The target was the rhodanese domain of tRNA 2-selenouridine synthase from Salmonella typhimurium.

Target sequence: LLADTPLIDVRAPIEFEQGAMPGAINLPLMMDDERAAVGTCYKRQGADAALALGHRLVCGDIRQQRLEAWKAAYQRFPNGYLCCARGGQRSHIVQRWLQETGIDCPLIEGGYKALRQTAIQATW

Starting minibinder: DNHISEDLIRRAFAALGGKPENLSEKDMRSFLRIAIEFIKEMREEEDEEESIREIKDFVRDFFAMKDVDVSSEQAQEIVNIIIDYLNNQ

Modelled complex:
């Protein structure tokens, strides 16, 4: 059942390449270079600065292009789930942006790790 | 404006001593887009010397991920090019 459920994975491409659920579609909030810059900013200047940088990087046409990709994926698979390995913060941001356009996209609590545990149980 | 001019790309490559084989024009455009926003955020700091050091470290780290070694002097030149660009908008 879970193997047939479409998943939208909003993690950076390098994270997706390192491990993802079968059938997941990678539609990142931040590309690898963007994630690296935000991560550096977080370590050096804290969470508020990192959030501000993230909004400067993913805004305007870039934000709209990514939002349209998420919308298109949701419309093809309306029971889709958003996945993020690190506590779901990135998926919460994407969910909020989709909600602002009238789309309620459910989340997988705990991200990839929680979903992997459920799939192991279901296959037994 | 989020558009990266061809002139800015050329100046950045010149700061590296020419275009490295393992660094495409697309890579440089991506770097410049991210670096510009990083520098804008870091310039809001009170400590200009610490901010410049952190920006140079970011520049060197970014290119190291592409297997391009950037000296401290080259990183400073790239930072100066970007700041000049920002001051002339």
């Amino acid at each position: 059942l879970l193997a047939d459920t479409p998943l939208i994975d909003v993690r950076a491409p390098i994270e997706f390449e390192q491990g993802a659920m079968p059938g997941a579609i990678n539609l990142p909030l931040m590309m690898d270079d963007e994630r690296a810059a935000v991560g550096t900013c977080y370590k050096r200047q804290g969470a508020d600065a990192a959030l501000a940088l993230g909004h400067r990087l993913v805004c305007g046409d870039i934000r709209q292009q990514r939002l349209e990709a998420w919308k298109a994926a949701y419309q093809r698979f309306p029971n889709g789930y958003l996945c993020c390995a690190r506590g779901g913060q990135r998926s919460h941001i994407v969910q909020r942006w989709l909600q602002e356009t009238g789309i309620d996209c459910p989340l997988i609590e705990g991200g990839y790790k929680a979903l992997r545990q459920t799939a192991i149980q279901a296959t037994w | 404006d989020n558009h990266i001019s061809e002139d800015l790309i050329r100046r950045a490559f010149a700061a590296l001593g020419g275009k490295p084989e393992n660094l495409s024009e697309k890579d440089m455009r991506s770097f410049l887009r991210i670096a510009i926003e990083f520098i804008k955020e870091m310039r809001e700091e009170e400590d200009e010397e610490e901010s410049i050091r952190e920006i140079k470290d970011f520049v060197r780290d970014f290119f190291a991920m592409k297997d391009v070694d950037v000296s401290s002097e080259q990183a400073q030149e790239i930072v100066n090019i970007i700041i000049d660009y920002l001051n002339n908008q």

Nothing was measured in the laboratory; every structure and outcome below was computed.

## Mutant 1: E41D

The E41D mutant was predicted to bind more weakly than the starting design, which served as the template. The mutation shortened an acidic side chain in the binder's helix 2. Neither protein could be placed reliably on the target, so no contact explained the difference.

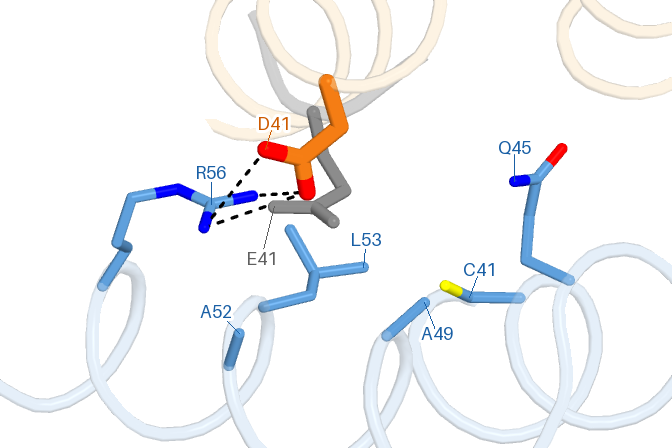
E41D near target Cys41, Gln45, Ala49, Ala52, Leu53 and Arg56, with the old side chain gray, the new one orange and target residues blue. Only one of the repeated predictions is pictured each time, with dashes for its possible hydrogen bonds; the text goes by what most predictions agree on, which may be fewer bonds.

## Mutant 2: D57Q

The sequence containing D57Q was predicted to bind about as tightly as the template. Removing this negative charge from helix 3 left the binding mode unresolved, and the template was kept.

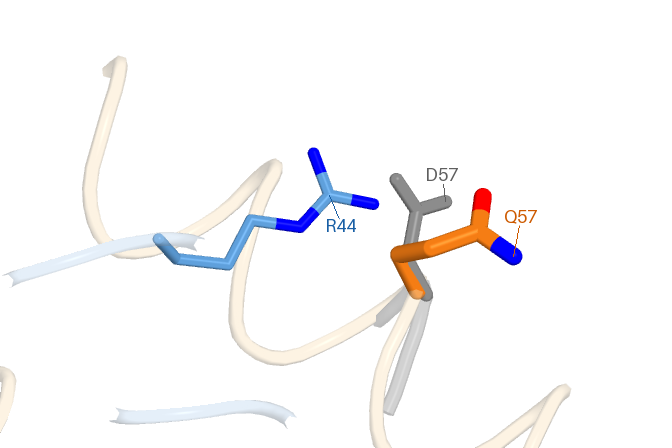
D57Q with target Arg44.

## Mutant 3: S30H and F62R

After S30H and F62R, the binder was expected to bind more loosely. Helix 2 gained an imidazole ring, while helix 3 traded an aromatic group for a positive charge. Without a dependable pose, neither could be blamed, and both were discarded.

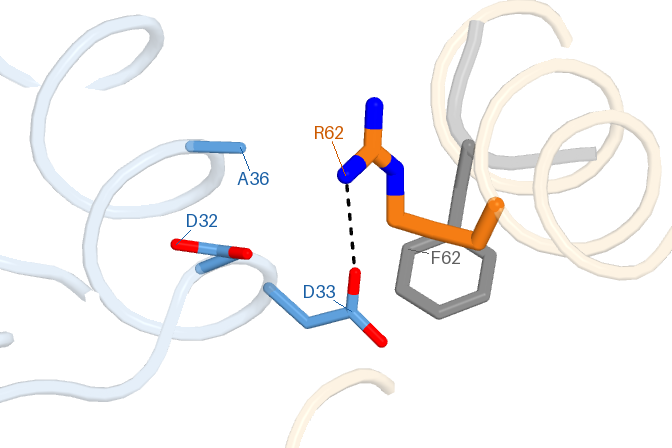
F62R with target Asp32, Asp33 and Ala36.

## Mutant 4: E37H and E45H

Taken together, E37H and E45H appeared to disfavor binding in the prediction. Largely neutral histidines replaced glutamates in helix 2 and the following loop. The placement stayed uncertain, and the template was retained.

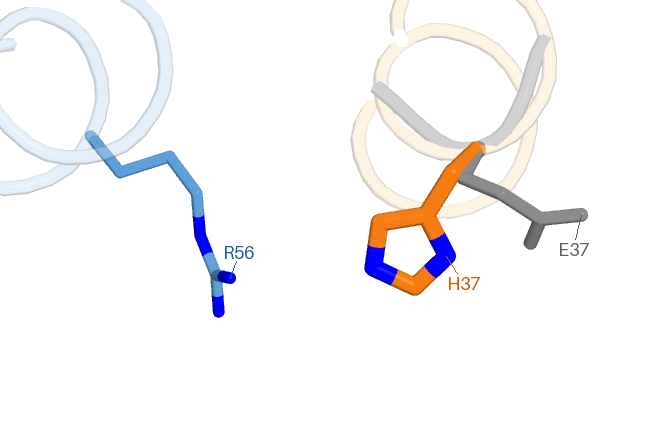
E37H with target Arg56, the old binder laid onto the new pose.

## Mutant 5: E37I and F38L

The computed verdict on E37I with F38L was detrimental. Adjacent helix 2 positions became aliphatic, losing a charge and an aromatic ring. No trustworthy interface emerged, and the pair was dropped.

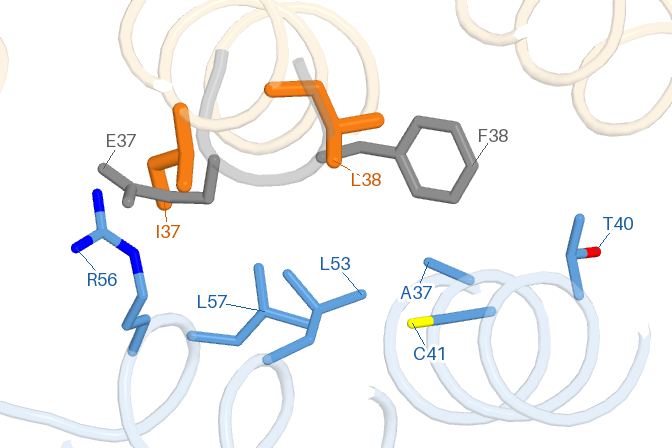
E37I and F38L with target Ala37, Thr40, Cys41, Leu53, Arg56 and Leu57.

## Mutant 6: F38N and E45V

F38N and E45V made the binder inferior to the template in predicted binding. A small amide replaced the helix 2 ring, and a loop glutamate became hydrophobic. No reliable contacts were available to explain the decline, and neither mutation was kept.

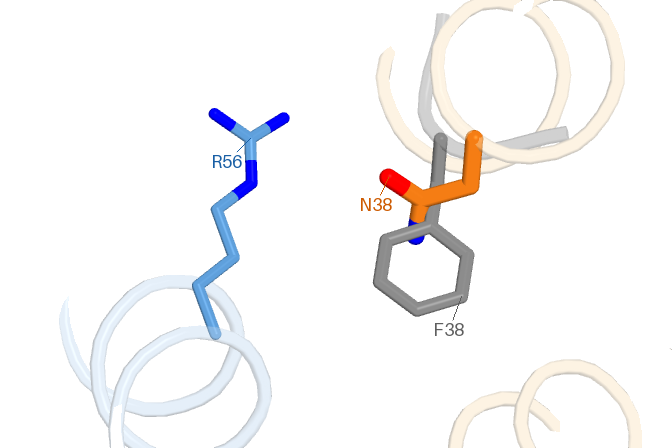
F38N with target Arg56, the old binder laid onto the new pose.

## Mutant 7: S30A and I34Q

Against the template, the S30A/I34Q mutant was predicted to bind more weakly. Helix 2 lost a hydroxyl at one position and became polar a turn later. The pose remained undetermined, and the starting design stayed in place.

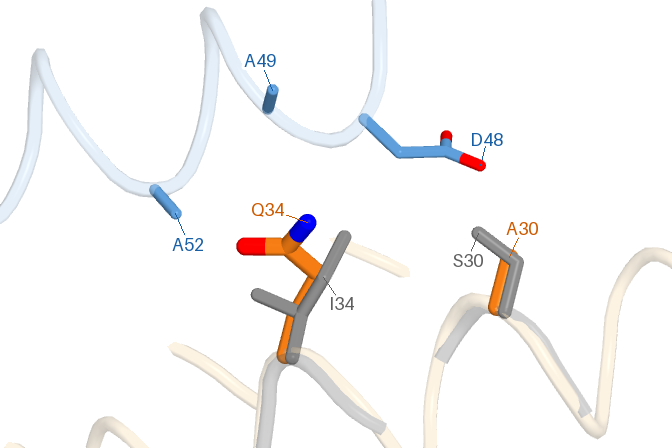
I34Q and S30A with target Asp48, Ala49 and Ala52, the old binder laid onto the new pose.

## Mutant 8: E41F and E54I

The sequence containing E41F and E54I was predicted to bind more tightly, and it became the template. A well-defined complex now appeared. In helix 2, the binder's Phe41 lay against target Ala49, Ala52, Leu53 and the side chain of Arg56. In helix 3, Ile54 rested on target Arg44 and Gln45.

Alanines leave room for a ring, and long polar side chains offer hydrocarbon stems for packing. Both surfaces plausibly suited hydrophobic residues better than glutamates, which are costly to bury, although the two contributions could not be separated.

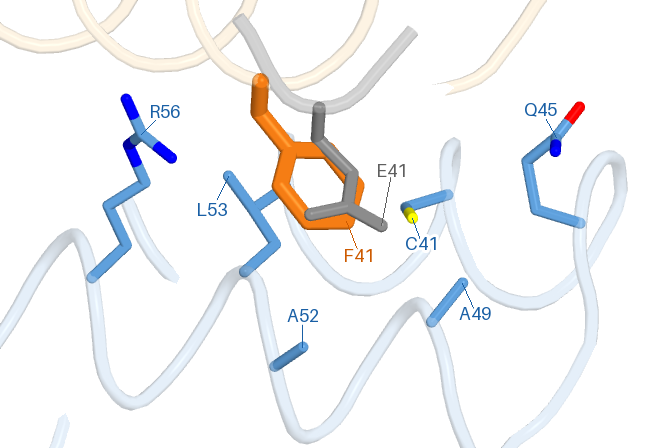
E41F with target Cys41, Gln45, Ala49, Ala52, Leu53 and Arg56.

## Mutant 9: D1N and F38L

After D1N and F38L, the binder was expected to bind far more loosely, and both were rejected. The binder's terminal Asp1 had made no lasting contact, whereas Phe38 had covered target Ala37, Thr40, Cys41 and Leu53. The mutant had no reliable pose. Leucine may have been too small to fill this patch, although F38L was not tested alone.

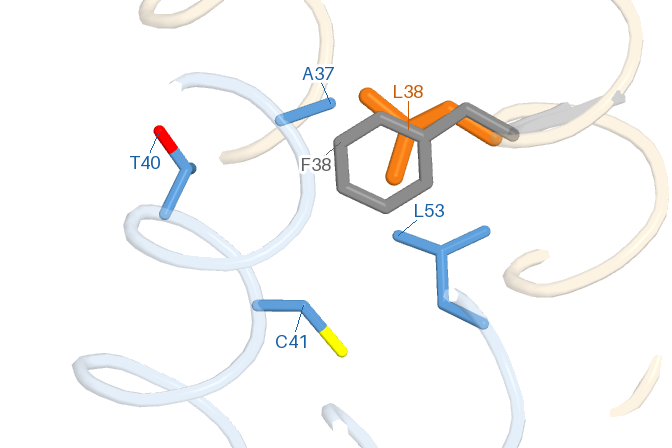
F38L with target Ala37, Thr40, Cys41 and Leu53.

## Mutant 10: R33E and R53Q

Together, R33E and R53Q appeared to disfavor predicted binding strongly. The binder's Arg33, in helix 2, had formed a salt bridge with target Glu34, hydrogen-bonded to the backbone of Leu57 and leaned on Ile62, despite the like charge of nearby Arg66. Arg53, in helix 3, had only grazed target Arg44.

The defined pose disappeared, and the template was kept. Losing Arg33 was the likelier cause, since glutamate would repel Glu34 and could not donate the hydrogen bond.

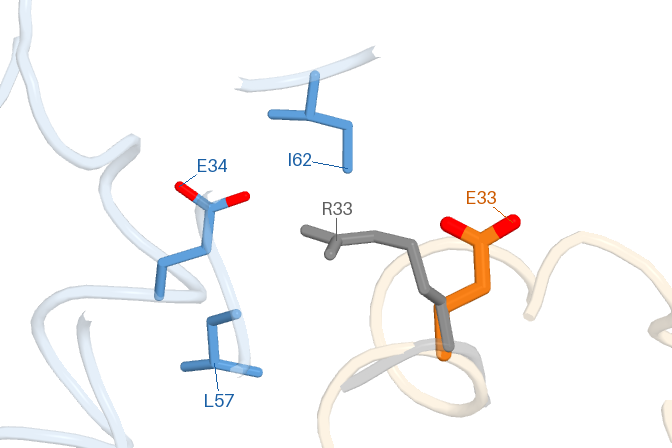
R33E with target Glu34, Leu57 and Ile62.

## Mutant 11: R33A and F41Y

The computed verdict on R33A with F41Y was severely detrimental, and neither was adopted. Alanine could not supply Arg33's salt bridge or hydrogen bond, while tyrosine added a hydroxyl to the ring that had occupied the largely nonpolar patch around target Ala49 and Leu53. Either change might have explained why the mutant no longer settled on the target.

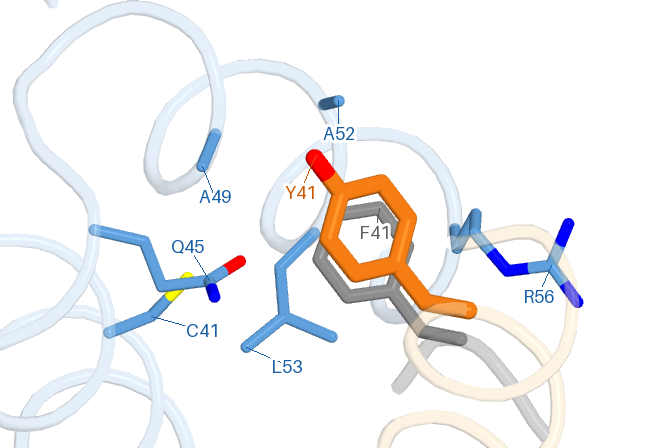
F41Y with target Cys41, Gln45, Ala49, Ala52, Leu53 and Arg56.

## Mutant 12: E37Q and D57Q

E37Q and D57Q left the binder inferior to the template in predicted binding, and both were set aside. The binder's Glu37 had paired with target Arg56 and touched Leu57, while its Asp57 had paired with target Arg44. The amides kept the polarity but removed the charges, and the pose became uncertain, probably for want of these salt bridges. D57Q had been neutral earlier, but in a design with no defined interface to lose.

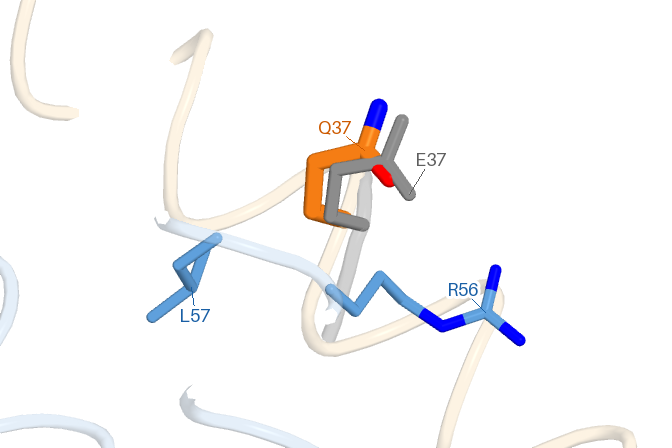
E37Q with target Arg56 and Leu57.

## Mutant 13: D1N and I54D

Relative to the template, the D1N/I54D mutant was predicted to bind much more weakly and was discarded. Asp1 had no stable partner, so suspicion fell on the binder's Ile54, which had packed against target Arg44 and Gln45. Aspartate gave no dependable pose despite the neighboring arginine. Like the original glutamate, it presumably lacked the nonpolar surface this site favored.

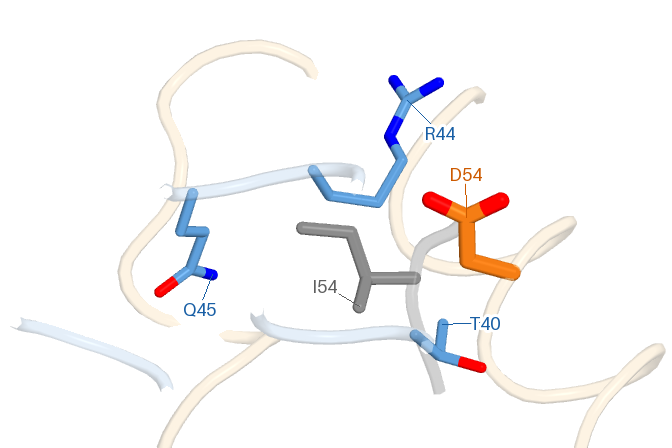
I54D with target Thr40, Arg44 and Gln45.

## Mutant 14: E44R and D61N

The sequence containing E44R and D61N was predicted to bind far more tightly and became the template. The binder's Glu44, in helix 2, had formed a salt bridge with target Arg56; its replacement merely brushed target Arg44 and Gln45. In helix 3, Asp61 had lightly touched target Thr40, and Asn61 had no steady partner.

Elsewhere, the binder's Glu37 gained packing against target Arg56, Phe41 reached Cys41, and Lys40 approached the like-charged Arg56. Its Ser30 lost a hydrogen bond to target Asp33, and Phe38 withdrew from Cys41 and Leu53. The interface had shifted, but these contacts did not explain so large a gain or show which mutation produced it.

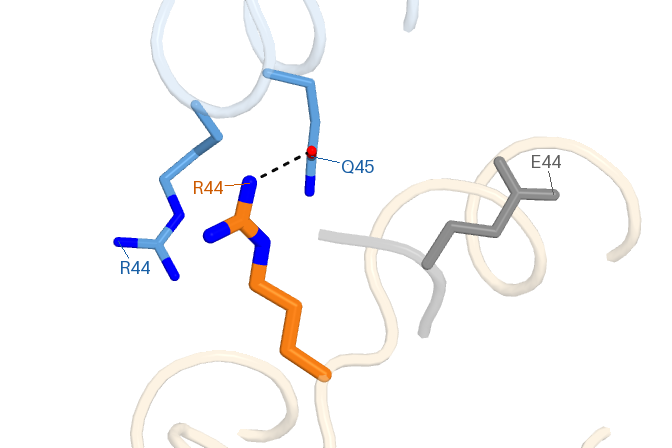
E44R with target Arg44 and Gln45, the old binder laid onto the new pose.

## Mutant 15: F38H and F41T

After F38H and F41T, the binder was expected to bind far more loosely, so the template stood. Its Phe38 had contacted target Ala37 and Thr40. Its Phe41 had spanned target Cys41, Ala49, Ala52, Leu53 and Arg56, with a backbone hydrogen bond to Gln45. The smaller, more polar replacements gave no credible pose, probably because they stripped hydrophobic surface from the center of the interface.

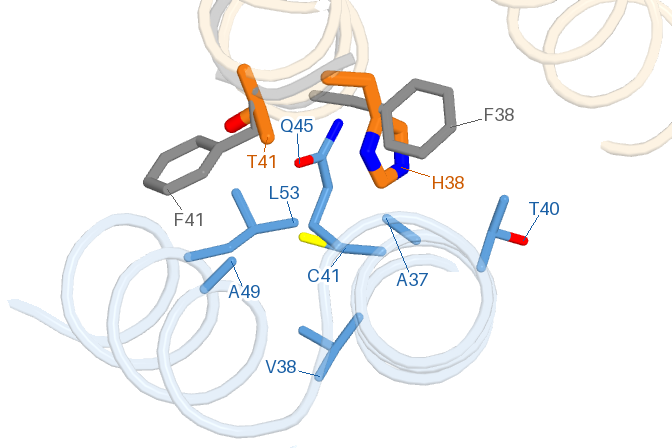
F41T and F38H with target Ala37, Val38, Thr40, Cys41, Gln45, Ala49 and Leu53, the mutant laid onto the template's pose.

## Mutant 16: I34V

Taken on its own, I34V appeared to favor binding in the prediction, and it was adopted. Like isoleucine, the binder's Val34 packed against target Asp33, Glu34 and Leu57. Ser30 regained its hydrogen bond to target Asp33, Phe31 added a backbone hydrogen bond to that residue, and Phe38 exchanged target Thr40 for Cys41. Glu37 lost its packing against target Arg56, and Lys40 moved away from that like charge. Removing a methyl group may have let helix 2 seat more closely while keeping the position nonpolar.

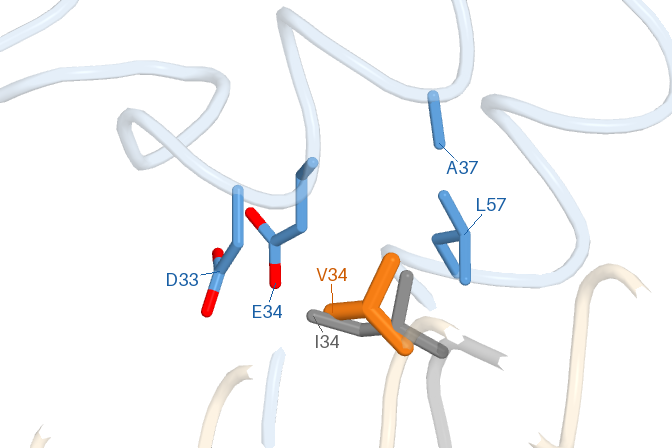
I34V with target Asp33, Glu34, Ala37 and Leu57.

## The best design

Mutant 16 was the best overall, carrying I34V, E41F, E44R, E54I and D61N. It had a confidently modeled interface and was predicted to bind far better than the starting design.

Final sequence: DNHISEDLIRRAFAALGGKPENLSEKDMRSFLRVAIEFIKFMRREEDEEESIRIIKDFVRNFFAMKDVDVSSEQAQEIVNIIIDYLNNQ

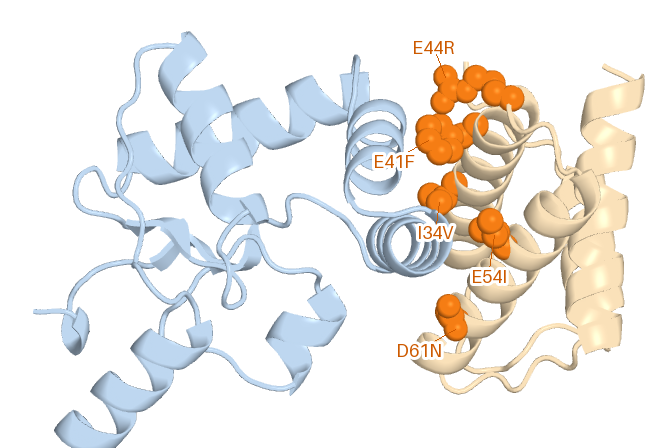
The final complex, with the target pale blue, the binder pale orange and side chains that differ from the start as orange spheres.

## What the target favored

The predictions favored a hydrophobic center on binder helices 2 and 3: phenylalanines at 38 and 41 over the target surface around Ala37, Cys41, Ala49, Ala52 and Leu53, isoleucine at 54 against target Arg44 and Gln45, and a compact valine at 34. The binder's Phe58, Phe62 and Met65 extended the packing around target Ala36.

Complementary charges surrounded this center. The binder's Arg33 paired with target Glu34, Glu37 with Arg56, Glu50 and Asp57 with Arg44, and Lys66 with Asp32. Its Ser30 hydrogen-bonded to target Asp33, as Asn61 did to Thr40 in the final model. Charge matching was not an absolute guide, since the binder's Arg44, favored together with Asn61, ended up near target Arg56.

The predictions argued against smaller or more polar residues at binder positions 38 and 41, an acid at 54, removal of Arg33, and neutralizing Glu37 and Asp57 together. Most of these lessons came from paired mutations, so the role of each position remained an inference.